Researcher: The target is dynein light chain from Nesidiocoris tenuis: MAPFCWVKFSDMSPEMQLDALSVALEGHQKFDSEMNLARHIKTRFDRKYRRFWHCTVGRDFGSYVSHVGKRFIYFHVDQYAILLFKSKSESRKESTNPIERVHHSGQT

The starting nanobody, numbered sequentially along its chain, is: QVQLVESGGGLVQAGGSLRLSCAASGSLSIILGMGWYRQAPGKQRELVAAITSPRRIEYADSVKGRFTLSRDNAKNTVYLQMNSLKPEDTAVYYCNVRGLRDYWGQGTQVTVSS

Predicted structure:
Amino acid sequence: MAPFCWVKFSDMSPEMQLDALSVALEGHQKFDSEMNLARHIKTRFDRKYRRFWHCTVGRDFGSYVSHVGKRFIYFHVDQYAILLFKSKSESRKESTNPIERVHHSGQT
Amino acid sequence: QVQLVESGGGLVQAGGSLRLSCAASGSLSIILGMGWYRQAPGKQRELVAAITSPRRIEYADSVKGRFTLSRDNAKNTVYLQMNSLKPEDTAVYYCNVRGLRDYWGQGTQVTVSS
């Protein structure tokens, strides 16, 4: 059965949101653990959109993070809540990407 | 390839009821939304009802309280129960499934006679 997916919040472009959903679907089909799914998504986004991405997969969790603008998505694939965002590089001296803090609670 | 098969349309008198069904076949990768749109002659296709998350169904204002959308997850099938039908509901009804791309059925005619 195809999983039901929905985006709860994102500031990504539509194209990047579709990438997140597609990579999550691929991982959902390949892996049966939340840890392996999170690793899959994070690793694919690091490779395509540069470091440093962070991914959390669970069923019910709270979160509060700082992230690069336009680089945040919180979405569901069936029962899994998936948080994916990019943090800023510590070594970069100039940045046009303000740090944003977003609070999200896990929901069913 | 995904195909959507609508059924349940037809001719009914005002005040009557119809139940539309849409079965998805083929390989769906993900589902972002499922529902029904309609198009009357000379008008643009408009939303009737759509499931956008497990707990959220959106209805057009003109059908609220009369139409009920439901889904059978086990069968990838969505149903539209249409009660208290009016001549203004006359249209071709299209099933829509949103995935990585949009899928549309061929449409089923609903005609409500006064």

Modeller: Every structure and binding outcome here is a prediction, with no measured affinity behind it.

Researcher: What does I to S at position 31, in the binder's CDR1, do?

Modeller: The modelled interaction gets weaker. I31 lies against the target's A2 and F4, and its backbone hydrogen-bonds to those of P3 and C5. With serine, the binder cannot be placed reliably. A small polar side chain probably leaves the F4 ring too little cover, so isoleucine stays.

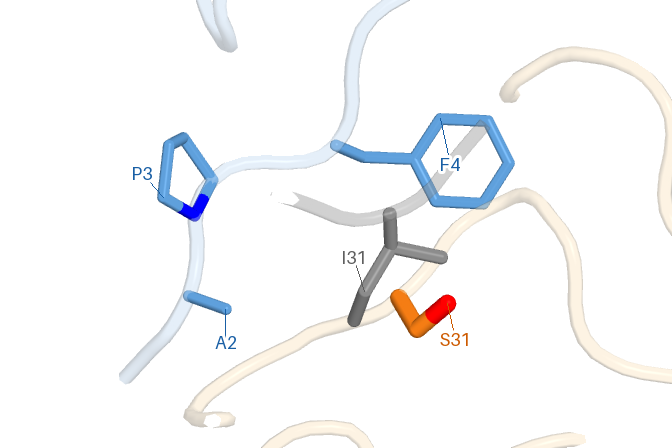
I to S at position 31, overlaid on the earlier pose near A2, P3 and F4, with the old side chain gray, the new one orange and target residues blue. Each close-up shows one of several predicted models, with close polar atoms joined by dashes; the text counts only contacts that most of the models share.

Researcher: What about I to R at position 30 together with I to M at 31?

Modeller: Computed binding goes down sharply. The binder's I30 rests on the target's P3, C5 and L25, and the variant has no dependable pose. Arginine brings a charge to a nonpolar patch and methionine loses isoleucine's branched shape, but either could be responsible. Neither is kept.

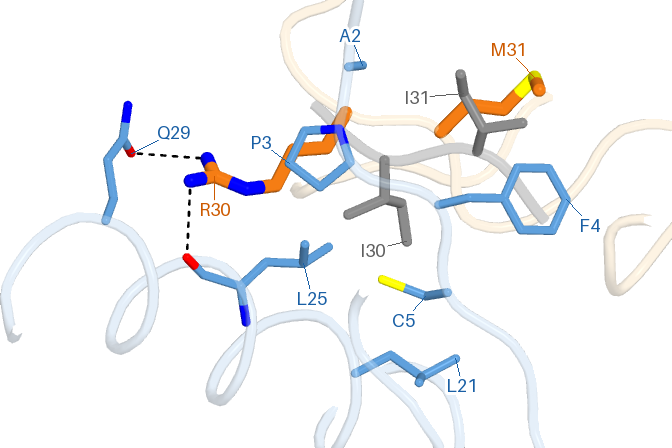
I to R at position 30 and I to M at 31, with the target's P3, F4, C5 and L25.

Researcher: And L to P at position 32, also in CDR1?

Modeller: That is predicted to be damaging, and leucine remains. L32 reaches both C5 on the target's strand and L21 on its helix. The proline variant's placement is uncertain; its ring plausibly shortens that reach and constrains the backbone beside the hydrogen bonds of the binder's I31.

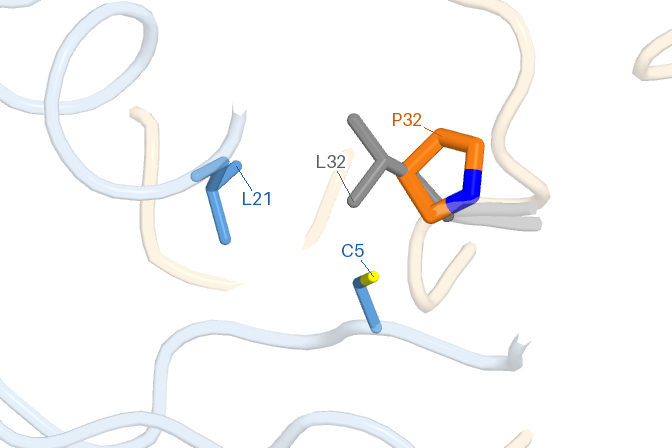
L to P at position 32, beside the target's C5 and L21.

Researcher: Suppose we pair S to P at position 29 in CDR1 with I to L at 51 in CDR2.

Modeller: Predicted affinity is lower, so both are dropped. S29 only grazes the target's A2, P3 and L25, while I51 sits against its F4. No trustworthy arrangement emerges for the pair. Proline may distort the loop, or leucine may fit the ring less well; this step cannot separate them.

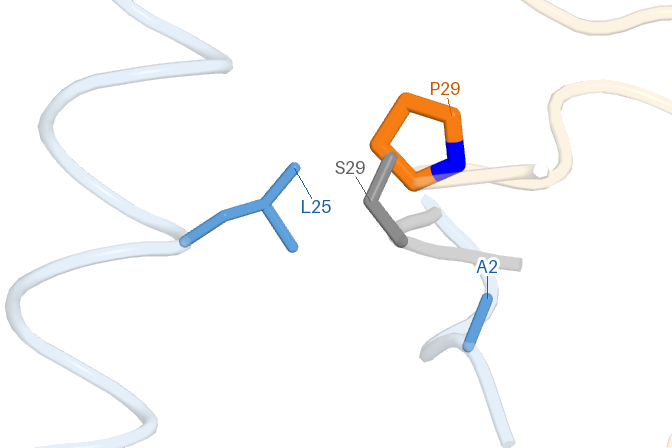
S to P at position 29, near the target's A2 and L25.

Researcher: How do S to P at position 53 and R to M at 55 fare in CDR2?

Modeller: Together they weaken the modelled interaction and are set aside. S53 touches the target's W6, whereas R55 has no consistent partner. The variant's contacts cannot be read with confidence. A second proline directly before the binder's P54 might strain the turn, though losing arginine could matter too.

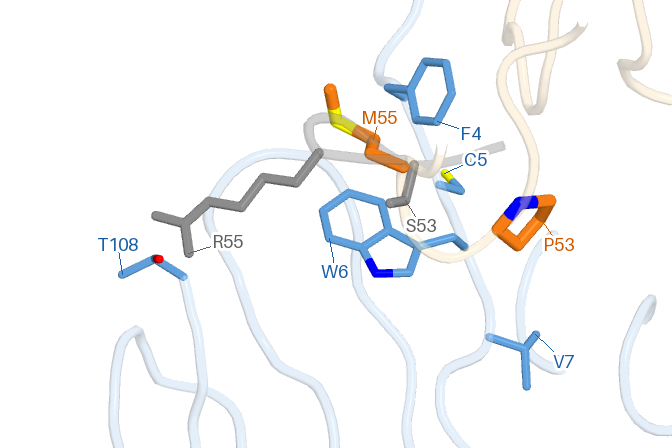
S to P at position 53 and R to M at 55, overlaid on the earlier pose near the target's F4, C5, W6 and V7.

Researcher: What happens with I to M at position 30 plus L to M at 32?

Modeller: Computed binding goes up, and this becomes the best design so far. M30 keeps the target's C5 and L25, gives up P3 and gains L21. M32 touches C5 and L21, as leucine did. Flexible, nonpolar methionines may settle better between strand and helix, but the credit belongs to the pair.

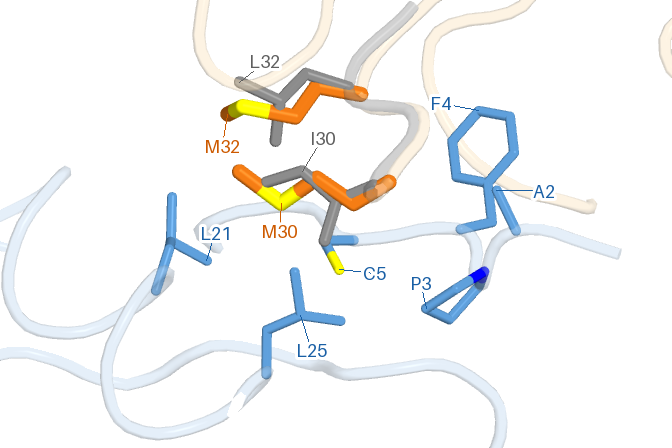
I to M at position 30 and L to M at 32, with the target's P3, C5, L21 and L25.

Researcher: From there, what does M to W at position 32 give?

Modeller: A much lower predicted affinity. Methionine fits against the target's C5 and L21, while tryptophan leaves the binding geometry unresolved. Its rigid double ring is probably too bulky for a spot that accommodates leucine or methionine. M32 stays.

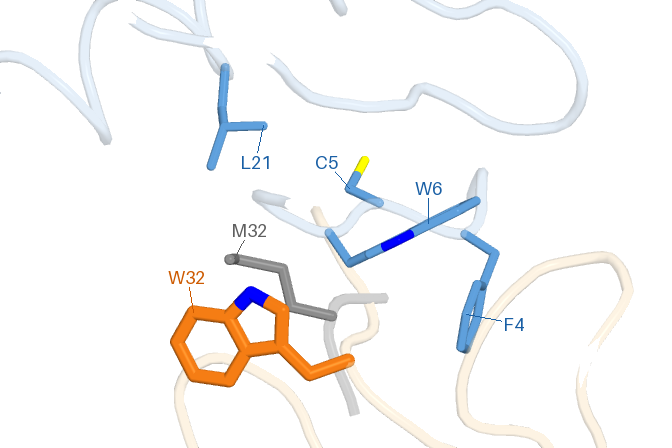
M to W at position 32, near the target's F4, C5, W6 and L21.

Researcher: And I to V at position 31?

Modeller: It is predicted to be tolerated, with no clear gain, so isoleucine is retained. Valine loses the contact with the target's A2 but preserves F4 and both backbone hydrogen bonds. That suggests a branched hydrocarbon against F4 matters more than reaching A2.

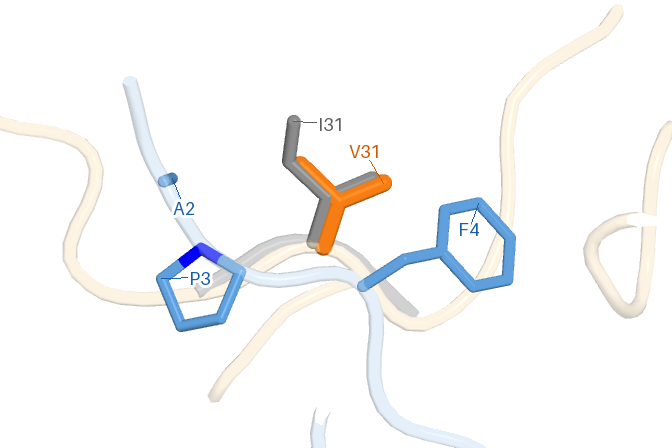
I to V at position 31, beside the target's A2, P3 and F4.

Researcher: What about S to E at position 53 by itself?

Modeller: The modelled interaction gets stronger, and E53 joins the two methionines in the best design so far. Both serine and glutamate touch the target's W6, so the contacts alone don't explain the gain. The longer side chain may cover more of the ring, and its negative charge may suit the target's nearby K8.

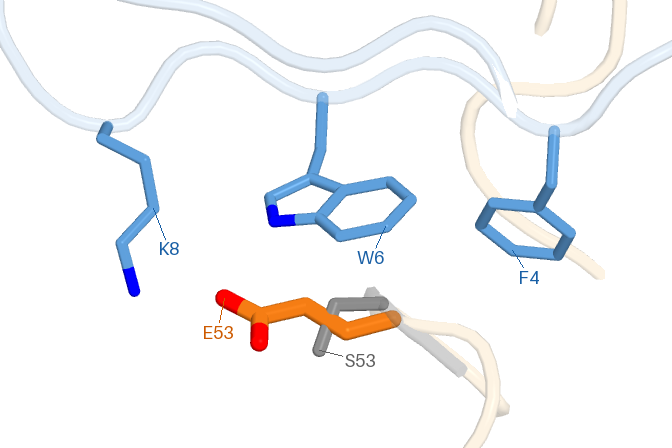
S to E at position 53, with the target's F4, W6 and K8.

Researcher: How does I to T at position 31 compare?

Modeller: Computed binding falls steeply, and the replacement is rejected. Threonine preserves the backbone hydrogen bonds to the target's P3 and C5 but loses the side-chain contacts with A2 and F4. It has nearly valine's shape, with a hydroxyl in place of a methyl, so polarity is the likely problem.

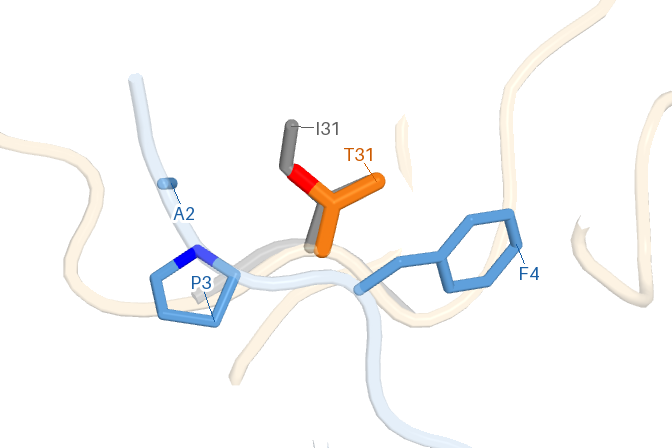
I to T at position 31, beside the target's A2, P3 and F4.

Researcher: And I to K at that position?

Modeller: Lysine is predicted to be severely damaging. Where isoleucine covers the target's A2 and F4 and pairs with its backbone, this variant finds no convincing placement. A long, charged side chain seems a poor substitute for a compact nonpolar one, and I31 stays.

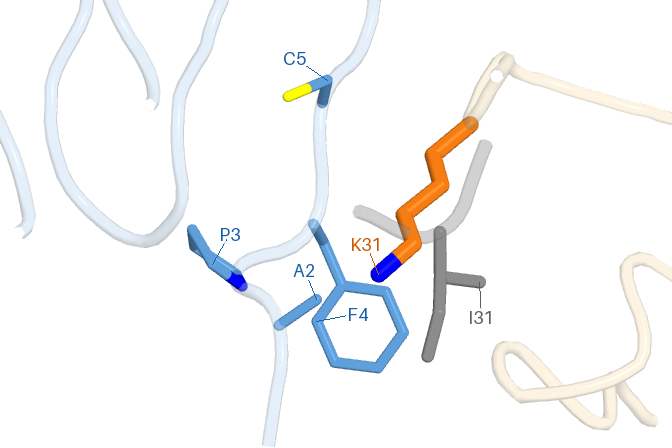
I to K at position 31, near the target's A2, P3, F4 and C5.

Researcher: In CDR3, what does L to G at position 100 do?

Modeller: Predicted affinity is essentially unchanged. Leucine only brushes L18 and S22 on the target's helix, and glycine retains a faint contact with L18. The leucine side chain apparently contributes little, but removing it offers no advantage, so the design stays as it is.

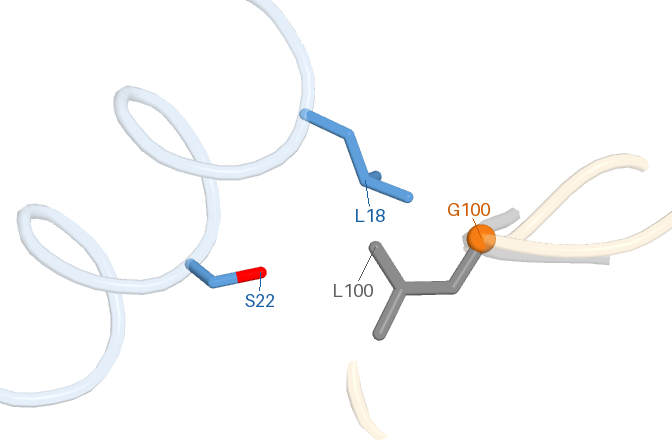
L to G at position 100, facing the target's L18 and S22.

Researcher: What about G to D at position 33, in CDR1?

Modeller: The modelled interaction gets far weaker. Glycine just skims the target's F4, and aspartate holds no lasting contact. The binder's M32 loses the target's C5 and L21. Meanwhile the binder's M34 meets F4, and its N76 touches the target's M1 and hydrogen-bonds to the A2 backbone. Adding bulk and charge seems to shift the binder into a poorer fit, so glycine is kept.

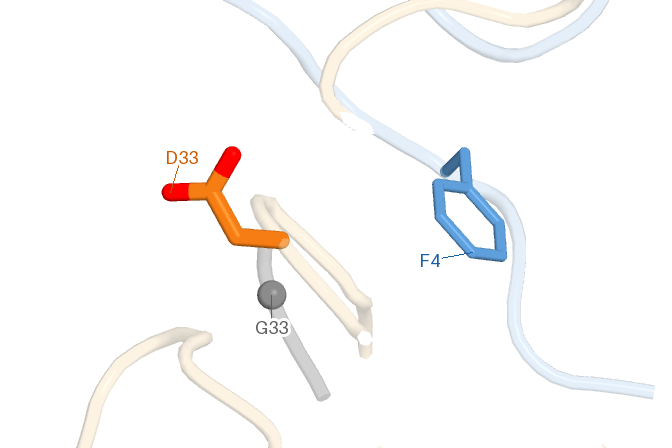
G to D at position 33, next to the target's F4.

Researcher: And L to N at position 28, earlier in that loop?

Modeller: Computed binding goes down, so L28 stays. Both residues make only marginal contact with the target's A2, which leaves the loss unexplained. Leucine may help support the shape of CDR1.

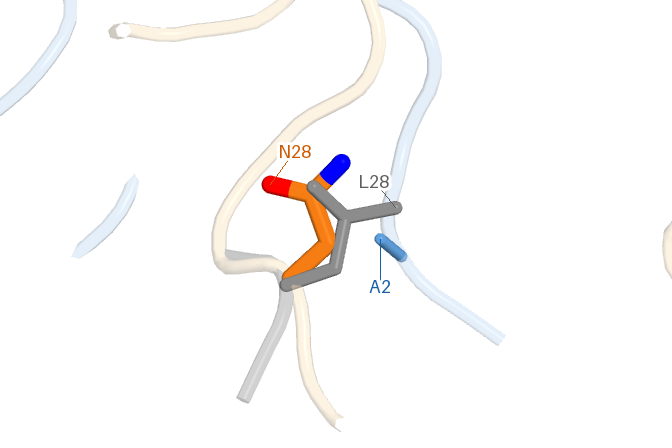
L to N at position 28, near the target's A2.

Researcher: What comes of I to P at position 31 combined with L to F at 100?

Modeller: The combination is predicted to be highly damaging and is discarded. No reliable pose shows what becomes of I31's contacts with the target's strand or L100's light touch on its helix. Proline lacks the backbone NH needed to donate a hydrogen bond, which makes it a suspect, but this step alone cannot assign blame.

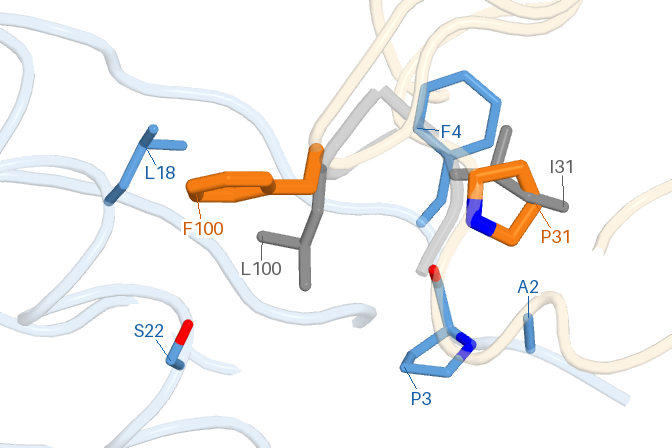
L to F at position 100 and I to P at 31, overlaid on the earlier pose with the target's A2, P3, F4, L18 and S22.

Researcher: How about I to Q at position 51?

Modeller: Predicted affinity is lower. Glutamine still touches the target's F4, and the binder's framework N73 gains a backbone hydrogen bond with the target's M1. Even so, a polar amide is probably a poorer neighbour for the ring than isoleucine, which remains.

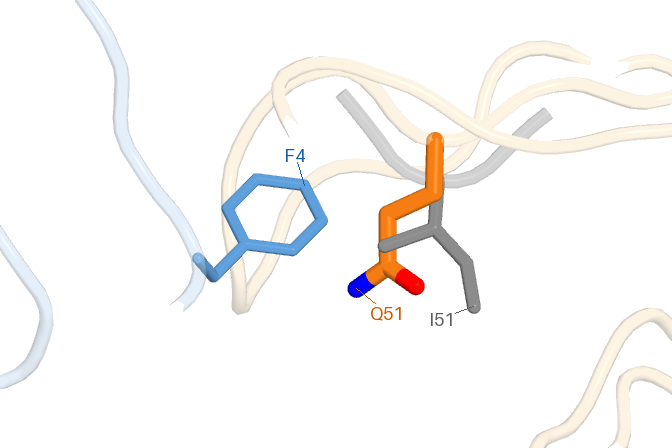
I to Q at position 51, against the target's F4.

Researcher: And L to F at position 100 alone?

Modeller: It is predicted to be advantageous and enters the best design so far. Where leucine only brushed the target's L18 and S22, phenylalanine rests against both and reaches L25. The binder's M30 loses the target's L21, but the broad ring's coverage of the helix appears to outweigh that. This also points to proline as the trouble in the earlier pair.

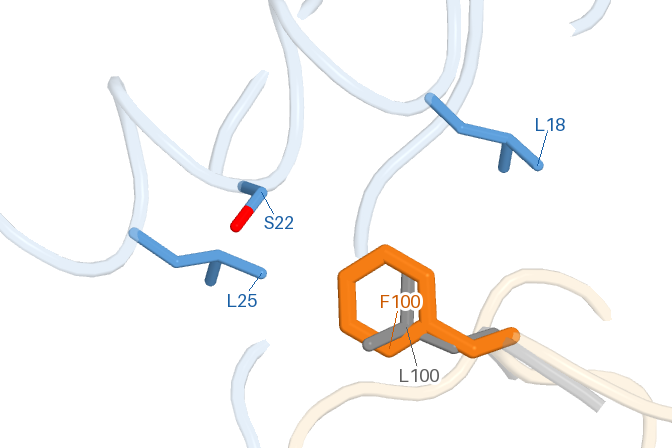
L to F at position 100, facing the target's L18, S22 and L25.

Researcher: What does P to Q at position 54, in CDR2, do?

Modeller: Computed binding drops a long way. Proline contacts the target's F4 and W6, and glutamine keeps only W6. The salt bridge that the binder's E53 makes with the target's K8 disappears, as does the contact of its N73 with M1. A new hydrogen bond from the binder's N76 to the target's A2 backbone does not compensate. Proline probably both covers the rings and holds the turn in place, so it stays.

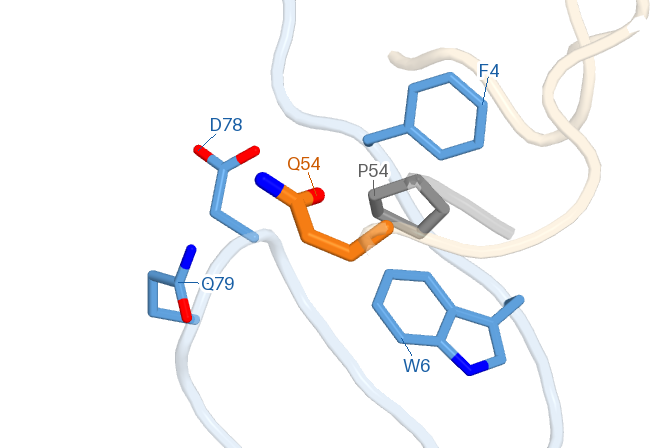
P to Q at position 54, with the target's F4, W6, D78 and Q79.

Researcher: And S to D at position 29?

Modeller: The modelled interaction holds about level. Like serine, aspartate is only fleetingly in touch with the target's A2, P3 and L25. This peripheral position seems to accept a charge without profiting from it, and serine is retained.

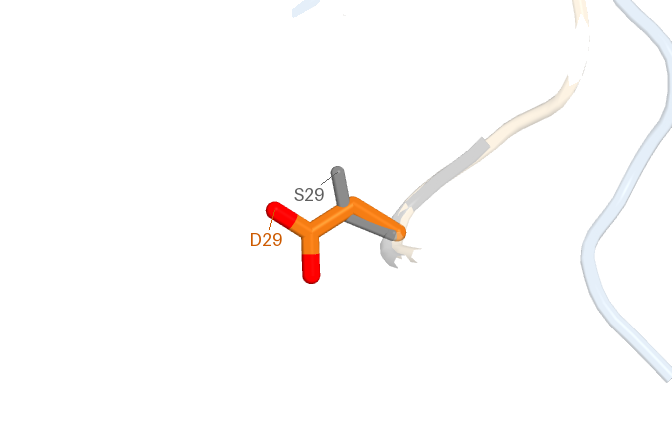
S to D at position 29, with no target residue close enough to be drawn.

Researcher: Which design comes out best overall?

Modeller: The one carrying M30, M32, E53 and F100. Its predicted affinity is much higher than the starting design's, with moderate confidence in the modelled interface. Its sequence is: QVQLVESGGGLVQAGGSLRLSCAASGSLSMIMGMGWYRQAPGKQRELVAAITEPRRIEYADSVKGRFTLSRDNAKNTVYLQMNSLKPEDTAVYYCNVRGFRDYWGQGTQVTVSS

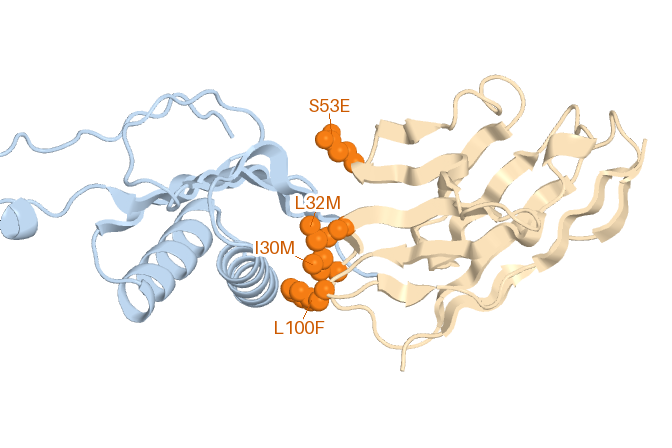
The whole final complex, with the target pale blue, the binder pale orange and side chains that differ from the start as orange spheres.

Researcher: So what does this target want from a binder?

Modeller: The predictions favor mostly nonpolar coverage of its N-terminal strand and the neighbouring helix. At binder position 31, they favor isoleucine or valine against the target's F4, with backbone hydrogen bonds to P3 and C5. Methionines at 30 and 32 together cover the target's C5, L21 and L25, and phenylalanine at 100 spans its L18, S22 and L25. In CDR2, I51 and P54 meet the target's F4, while P54 and E53 cover W6, with the glutamate also pairing with K8.

They disfavor polar or charged side chains at binder position 31, proline or tryptophan at 32, aspartate in place of G33, asparagine at 28, and glutamine at 51 or 54. Extra hydrogen bonds at the edge do not appear to repay a poorer fit around the target's F4.